The target is the Asp23/Gls24 family envelope stress response protein from Corynebacterium falsenii.

Target sequence: MTNPTRTGADAISAASLVKLVESIPGVAGMEAGVVSTLRAIDARIRRRNGDQRARYGLVIDHEQHLVTVEVSLNHGTRVLTVVEKIQHAIKDALRDALSDAATDYTVLVRVQSMS

Starting nanobody, numbered sequentially along the chain: DVQLVESGGGLVQAGGSLRVSCAASGRTSSLYAMGWFRQAPGKEREFVAAITQLFGRTYYADSVKGRFTISRDSAKNTVYLQMNSLKPEDTAVYYCAARAVGSPSTSPRDFEYDYWGQGTQVTVSS

Modelled complex:
Amino acid sequence: MTNPTRTGADAISAASLVKLVESIPGVAGMEAGVVSTLRAIDARIRRRNGDQRARYGLVIDHEQHLVTVEVSLNHGTRVLTVVEKIQHAIKDALRDALSDAATDYTVLVRVQSMS
Amino acid sequence: DVQLVESGGGLVQAGGSLRVSCAASGRTSSLYAMGWFRQAPGKEREFVAAITQLFGRTYYADSVKGRFTISRDSAKNTVYLQMNSLKPEDTAVYYCAARAVGSPSTSPRDFEYDYWGQGTQVTVSS
């Protein structure tokens, strides 16, 4: 990776992405699954990126170019529609922060529960 | 369920300056970007400028770069367009627009906007 002047990678944080996802109608909250909890234990990576612990269910892995989101949705929610909105929102935020490098990222959304 | 209200339009002489404002109310936490479009008589509506709400990245039409500046006051949910070095061809109705979080987009300049204001007239006399 030879993009030495990218300032957005240091600015984007799990906390900002959680706030963004929670603003989408149909999202009841953020929840961590077993996989996301294990990844959040790597505190060195999370601290560099401003990540919050897995309780909110969002992990940014800049080394693997992966954003994992675990959510609960409101009862009656059209699941695929809300999942697509979550993916679009995170990709927009990545593009806003990282410009062309954002295209290397994969966004995975897991629905942990329906409330 | 967002409402946008523009203000600040008016009559100004060529070479002058004008600042228009757009106040958002309602579910403003669901907004990803706000911007300005304009429509002159007999022409299609065109993009002028936009600013994203999370990181504040700005986008401008080529015709206004260097003359117009978009900014925001996040505490007031208000976006401003400072228009300097105005020309008669800038005469138009200026519309505030907002894009919801999660809306599809293929380009920052071609944002599909979900909410629109009523518009404010800007007239630049020679």

All structures and outcomes described here are computed predictions that no measurement has verified.

The first step mutates binder Phe55 to Tyr in CDR2, and the variant ranks worse than the starting design, which remains the baseline. Phe55 rests against target Ile12, Ala93, Asp96 and Ala97, a largely nonpolar patch. Tyrosine keeps the ring but adds a hydroxyl, which may lack a good partner in this setting. The variant's placement on the target is too uncertain to check that idea.

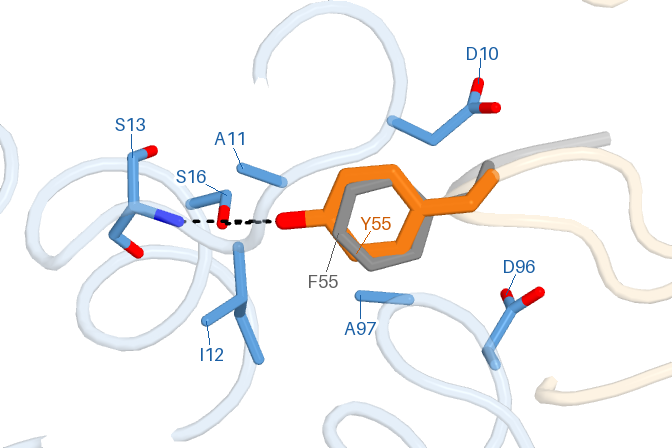
Binder Phe55 to Tyr near target Ile12, Ser16, Asp96 and Ala97, with the old side chain in gray, the new one in orange and target residues in blue. Only one of the repeated predictions is pictured each time, with dashes for its possible hydrogen bonds; the description keeps to bonds found in a majority of the models.

The next step combines Tyr32 to Trp, Thr52 to Val, Val101 to Leu and Gly102 to Pro in the binder. Predicted affinity decreases sharply. In the baseline, Tyr32 and Thr52 hydrogen bond to target Asp96, Val101 lies against target Leu20 and Ile24, and the Gly102 backbone bonds to target His88. Valine lacks threonine's hydroxyl and proline restricts the backbone, but with no reliable model of the new complex, no single mutation can be blamed.

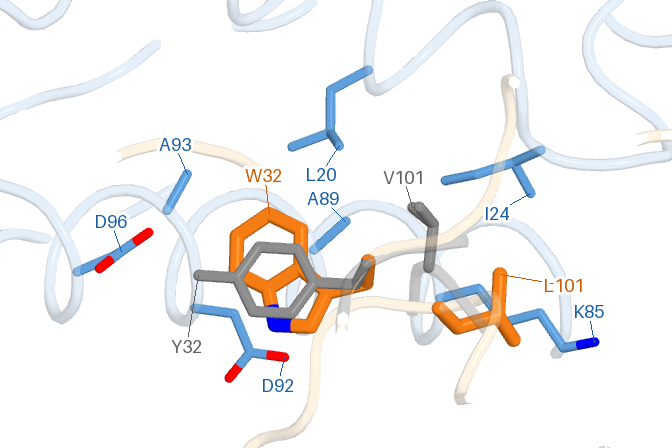
Binder Tyr32 to Trp and Val101 to Leu, overlaid on the baseline pose near target Leu20, Ile24, Asp92 and Asp96.

Mutating binder Arg27 to Ile, Ser29 to His, Thr52 to Phe and Val101 to Ser puts the design far behind in the prediction. Arg27 and Ser29 only graze target Pro25 and Ser23, respectively. The likelier costs are removing the hydroxyl that Thr52 offers target Asp96 and putting a polar serine against hydrophobic target Leu20 and Ile24, although the new contacts are unresolved.

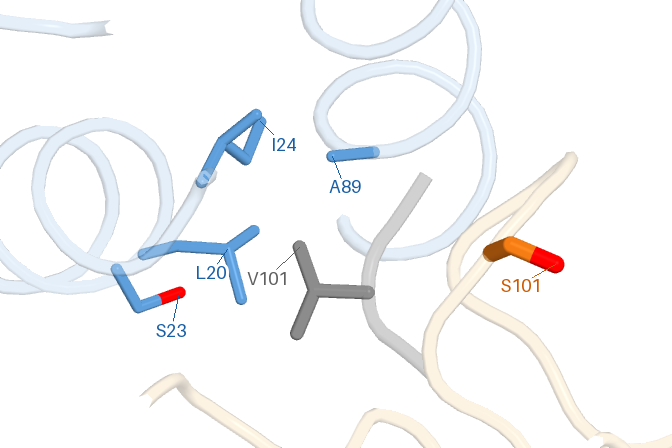
Binder Val101 to Ser, overlaid on the baseline pose beside target Leu20, Ser23, Ile24 and Ala89.

Binder Arg99 to Tyr, alone in CDR3, is predicted to destabilize the complex greatly. Arg99 forms a salt bridge with target Asp92, pairing opposite charges. A neutral tyrosine cannot do this, and in these surroundings it apparently offers too little in return. The variant settles into no clear binding arrangement.

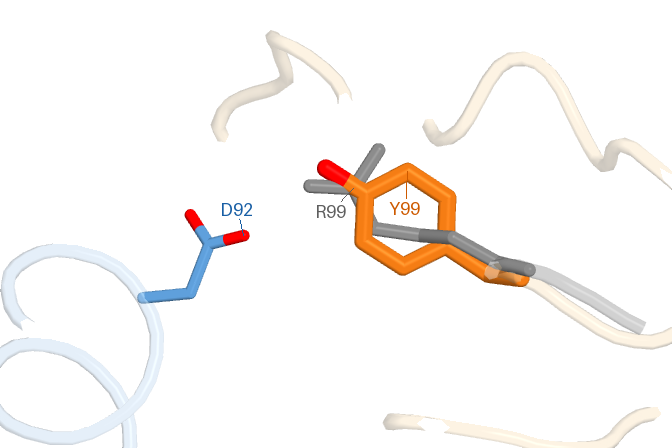
Binder Arg99 to Tyr, shown with target Asp92.

Another step changes binder Ser29 to Gly, Leu54 to Glu, Gly102 to Val and Ser103 to Asn, and it ranks far worse. Leu54 sits lightly against target Ser16 and Ala93, while Ser29 and Ser103 make only marginal contacts. Glutamate may be unwelcome near an already acidic helix, and valine may disturb the Gly102 backbone bond to target His88. Both are inferences, since the variant cannot be placed reliably.

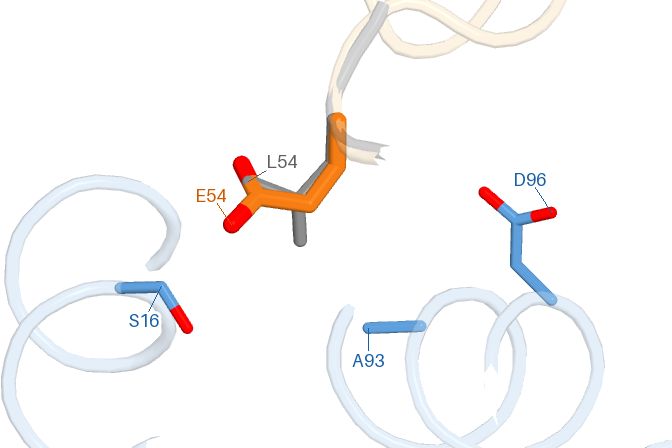
Binder Leu54 to Glu, superimposed on the baseline pose with target Ser16, Ala93 and Asp96.

With binder Pro104 to Tyr, predicted affinity decreases steeply. Pro104 leans on target His88, and its ring also limits how CDR3 can bend. Tyrosine is larger and leaves the backbone freer, so it could spoil either the local fit or the loop's shape. Where it would sit is uncertain.

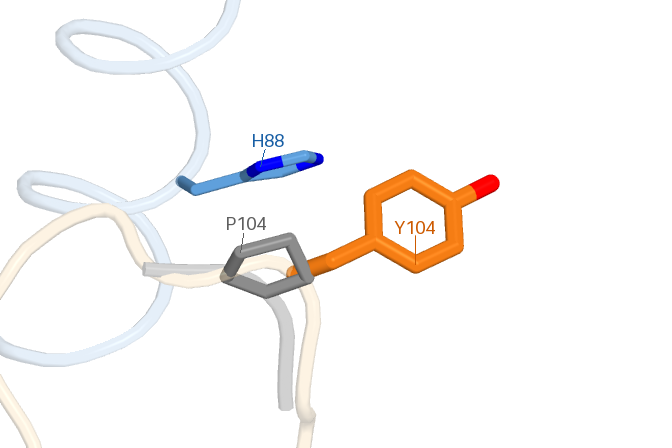
Binder Pro104 to Tyr next to target His88.

Still working from the starting design, the next step mutates binder Ala33 to Arg, Thr52 to Ser and Arg99 to Tyr. This combination ranks better and becomes the baseline. Ser52 keeps the hydrogen bond to target Asp96 while giving up threonine's packing there. Tyr99 replaces the salt bridge to target Asp92 with a hydrogen bond and close packing. Arg33, like the alanine before it, has no steady contact with the target, but neighboring binder Tyr32 gains packing against target Leu20 and Asp96.

The same Tyr99 that falls far behind alone is thus acceptable in company. Perhaps the mutations at 33 and 52 reshape the space around it, though their contributions cannot be separated.

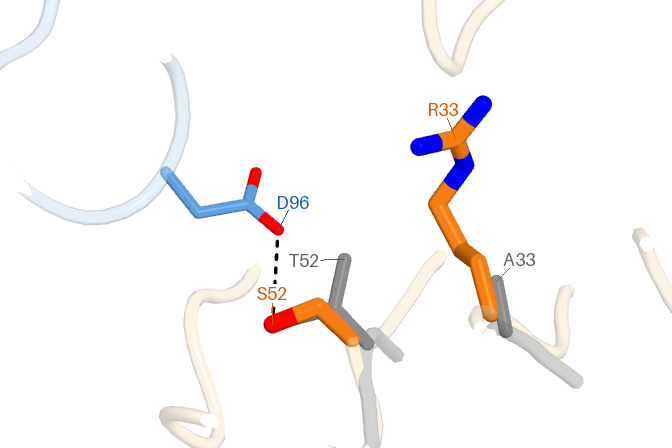
Binder Thr52 to Ser and Ala33 to Arg, shown with target Asp96.

On this baseline, binder Phe55 to Leu comes out far behind in the prediction. Leucine is still hydrophobic, but it is smaller and branched, and the variant has no dependable position on the target. The patch formed by target Ile12, Ala93, Asp96 and Ala97 seems to need the broad, flat face of a ring.

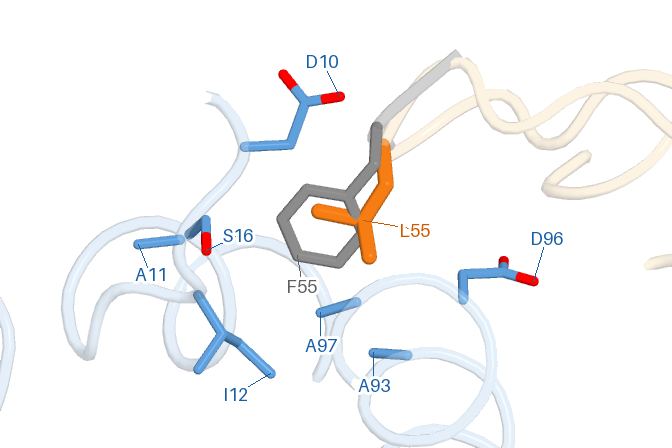
Binder Phe55 to Leu, laid over the baseline pose among target Ile12, Ser16, Ala93, Asp96 and Ala97.

A step within the binder's CDR2 makes Leu54 to Ile, Phe55 to Met, Arg57 to Leu and Tyr59 to Phe, which together are predicted to destabilize the complex severely. In the baseline, Arg57 hydrogen bonds to target Ser99 and the backbone of target Asp96, and Tyr59 also bonds to Asp96. Leucine and phenylalanine side chains cannot make such bonds, and methionine removes the ring at 55. The new contacts are unknown, and any of these losses could matter.

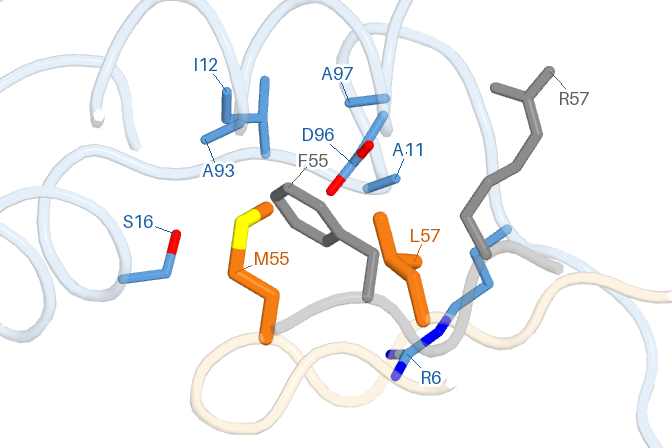
Binder Phe55 to Met and Arg57 to Leu near target Ile12, Ala93, Asp96 and Ala97.

Binder Ser103 to Asp ranks far worse. Ser103 only brushes target His88 and Asp92, and the variant yields no trustworthy complex, so the contacts do not explain the size of the effect. Repulsion between the new negative charge and target Asp92 is one possibility.

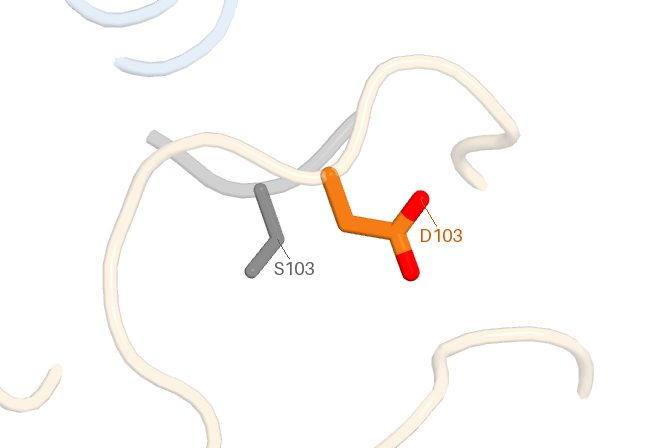
Binder Ser103 to Asp, with no target residue close enough to be drawn.

When binder Leu54 to Val, Tyr59 to Phe and Ser103 to Glu are made together, predicted affinity decreases greatly. Valine shortens a side chain that skims target Ser16, Leu17, Leu20 and Ala93, and phenylalanine removes the hydroxyl available to target Asp96. Glutamate again puts an acid near target Asp92. This fits the repulsion idea without isolating it, and the variant's geometry remains unclear.

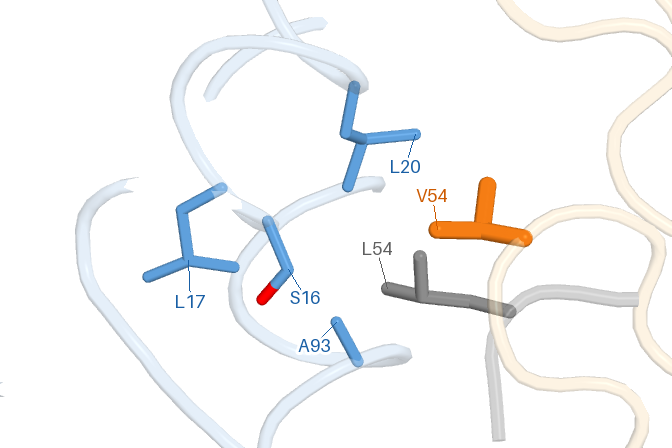
Binder Leu54 to Val with target Ser16, Leu17, Leu20 and Ala93.

Binder Ala100 to Leu, in CDR3, is predicted to stabilize the complex and is carried into the baseline. Neither residue makes a steady contact with the target, and binder Tyr32 even loses its hydrogen bond to the backbone of target Asp92. The contacts do not account for the gain. The larger side chain may help support the loop between binder Tyr99 and Val101, which do touch the target.

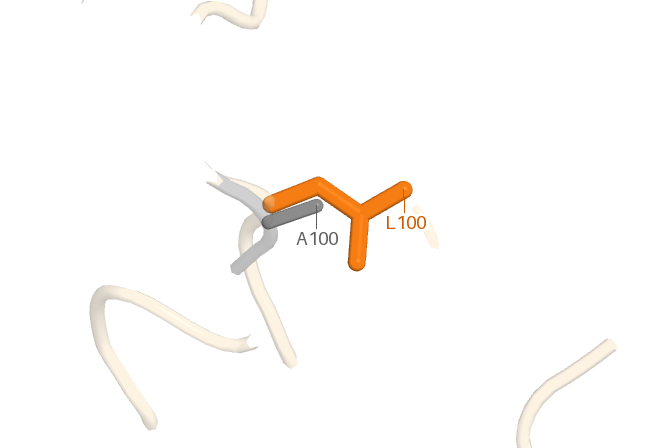
Binder Ala100 to Leu, with no target residue within drawing distance.

The following step brings binder Ser30 to Arg, Arg57 to Tyr and Thr106 to Asn, and the design comes out far behind in the prediction. Ser30 is peripheral, just reaching target Ser23 and Pro25. Thr106 bonds to target Arg95 through its backbone, which asparagine could in principle also do. Losing the long reach of Arg57 to target Asp96 and Ser99 is a plausible cause, but it is not tested alone and the new contacts cannot be read.

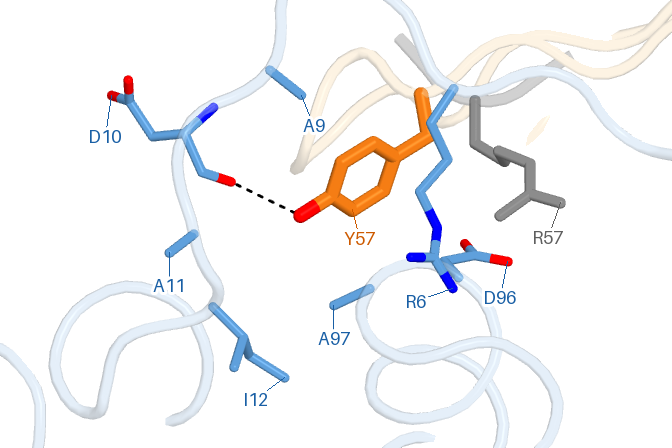
Binder Arg57 to Tyr near target Ala11, Ile12, Asp96 and Ala97.

Next come binder Leu31 to Ile, Phe55 to Tyr, Ser105 to Gly and Phe111 to Leu. Predicted affinity increases, and all four join the baseline. Tyr55 keeps the ring's contacts with target Ile12, Ala93 and Ala97, gives up the one with Asp96, and now both touches and hydrogen bonds to target Ser16. Gly105 lightly meets target Asp92, as the serine does, and also Arg95. Positions 31 and 111 have no steady target contact before or after.

Elsewhere, binder Tyr32 gains hydrogen bonds to the backbone of target Asp92 and Ala93. A salt bridge from binder Arg33 to target Asp96, not steady when that arginine first appears but present in the preceding baseline, is lost. Since Tyr55 ranks worse in the starting design, its new bond is not enough to credit it with the gain.

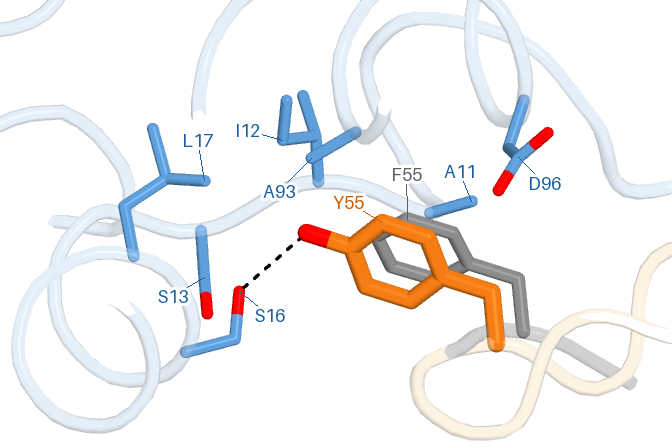
Binder Phe55 to Tyr among target Ile12, Ser16, Leu17, Ala93 and Asp96.

Mutating binder Gly102 to Ala is predicted to destabilize the complex strongly. Gly102 hydrogen bonds through its backbone to target His88, and adding just a methyl group leaves no convincing bound arrangement. The loop probably needs either the close approach or the backbone angles that glycine allows. The earlier variants carrying proline or valine here fit that reading.

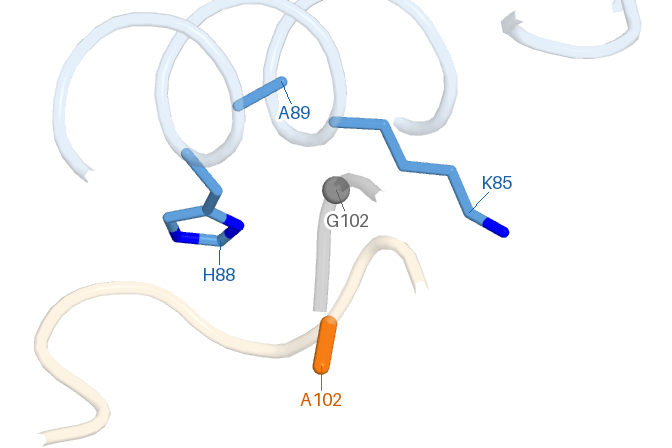
Binder Gly102 to Ala, overlaid on the baseline pose beside target Lys85, His88 and Ala89.

Binder Tyr55 to Phe, a return to the original residue, ranks about the same, so the baseline keeps Tyr55. Phenylalanine still covers target Ile12, Ala93 and Ala97 but loses the packing and hydrogen bond with target Ser16. The hydroxyl therefore seems to add little, and the earlier gain probably owes more to the accompanying mutations at binder positions 31, 105 and 111.

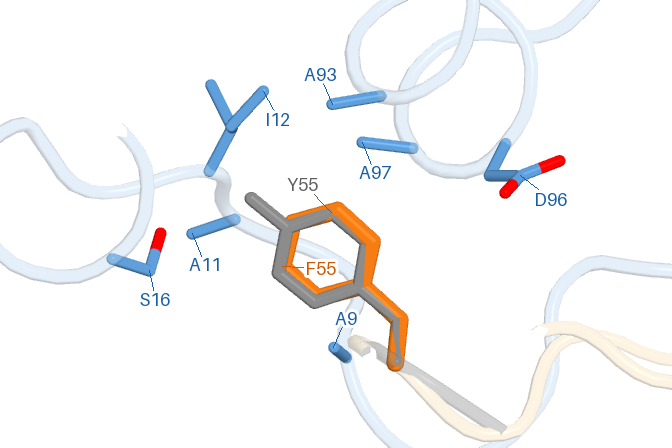
Binder Tyr55 to Phe with target Ile12, Ser16, Ala93 and Ala97.

The best design overall carries Leu31 to Ile, Ala33 to Arg, Thr52 to Ser, Phe55 to Tyr, Arg99 to Tyr, Ala100 to Leu, Ser105 to Gly and Phe111 to Leu. It ranks far better than the starting nanobody, and its interface is predicted with confidence.

Final sequence: DVQLVESGGGLVQAGGSLRVSCAASGRTSSIYRMGWFRQAPGKEREFVAAISQLYGRTYYADSVKGRFTISRDSAKNTVYLQMNSLKPEDTAVYYCAAYLVGSPGTSPRDLEYDYWGQGTQVTVSS

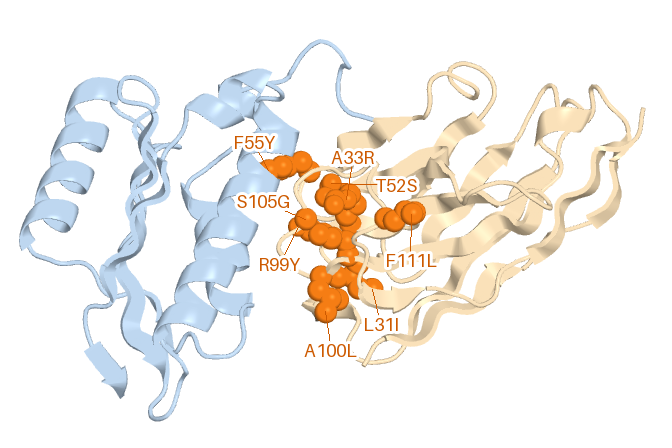
The whole final complex, with the target in pale blue, the binder in pale orange and the side chains that differ from the start as orange spheres.

Against this target, the predictions favor a binder that surrounds the helical acids Asp92 and Asp96 with hydrogen bond donors. Binder Tyr32, Ser52 and Tyr59 bond to target Asp96, binder Tyr99 engages target Asp92, and binder Arg57 reaches the Asp96 backbone and target Ser99. Nonpolar contacts flank this polar center. They call for an aromatic ring at binder position 55 over target Ile12, Ala93 and Ala97, with Phe and Tyr about equal in the final setting, and appear to suit a compact hydrophobic residue such as binder Val101 against target Leu20 and Ile24. Binder Tyr32 links both kinds of contact by also resting on target Leu20.

In the binder's CDR3, the predictions favor keeping Gly102, whose backbone meets target His88, along with Leu100 and Pro104, while the Thr106 backbone bonds to target Arg95. They disfavor a side chain at 102, an acid at 103, tyrosine at 104 and an aliphatic residue at 55. Removing the donors at 52, 57 or 59 also looks costly, although that evidence comes only from combined mutations. Residues without steady target contacts can still raise predicted affinity, and a mutation that falls behind alone may fare differently once its neighbors change.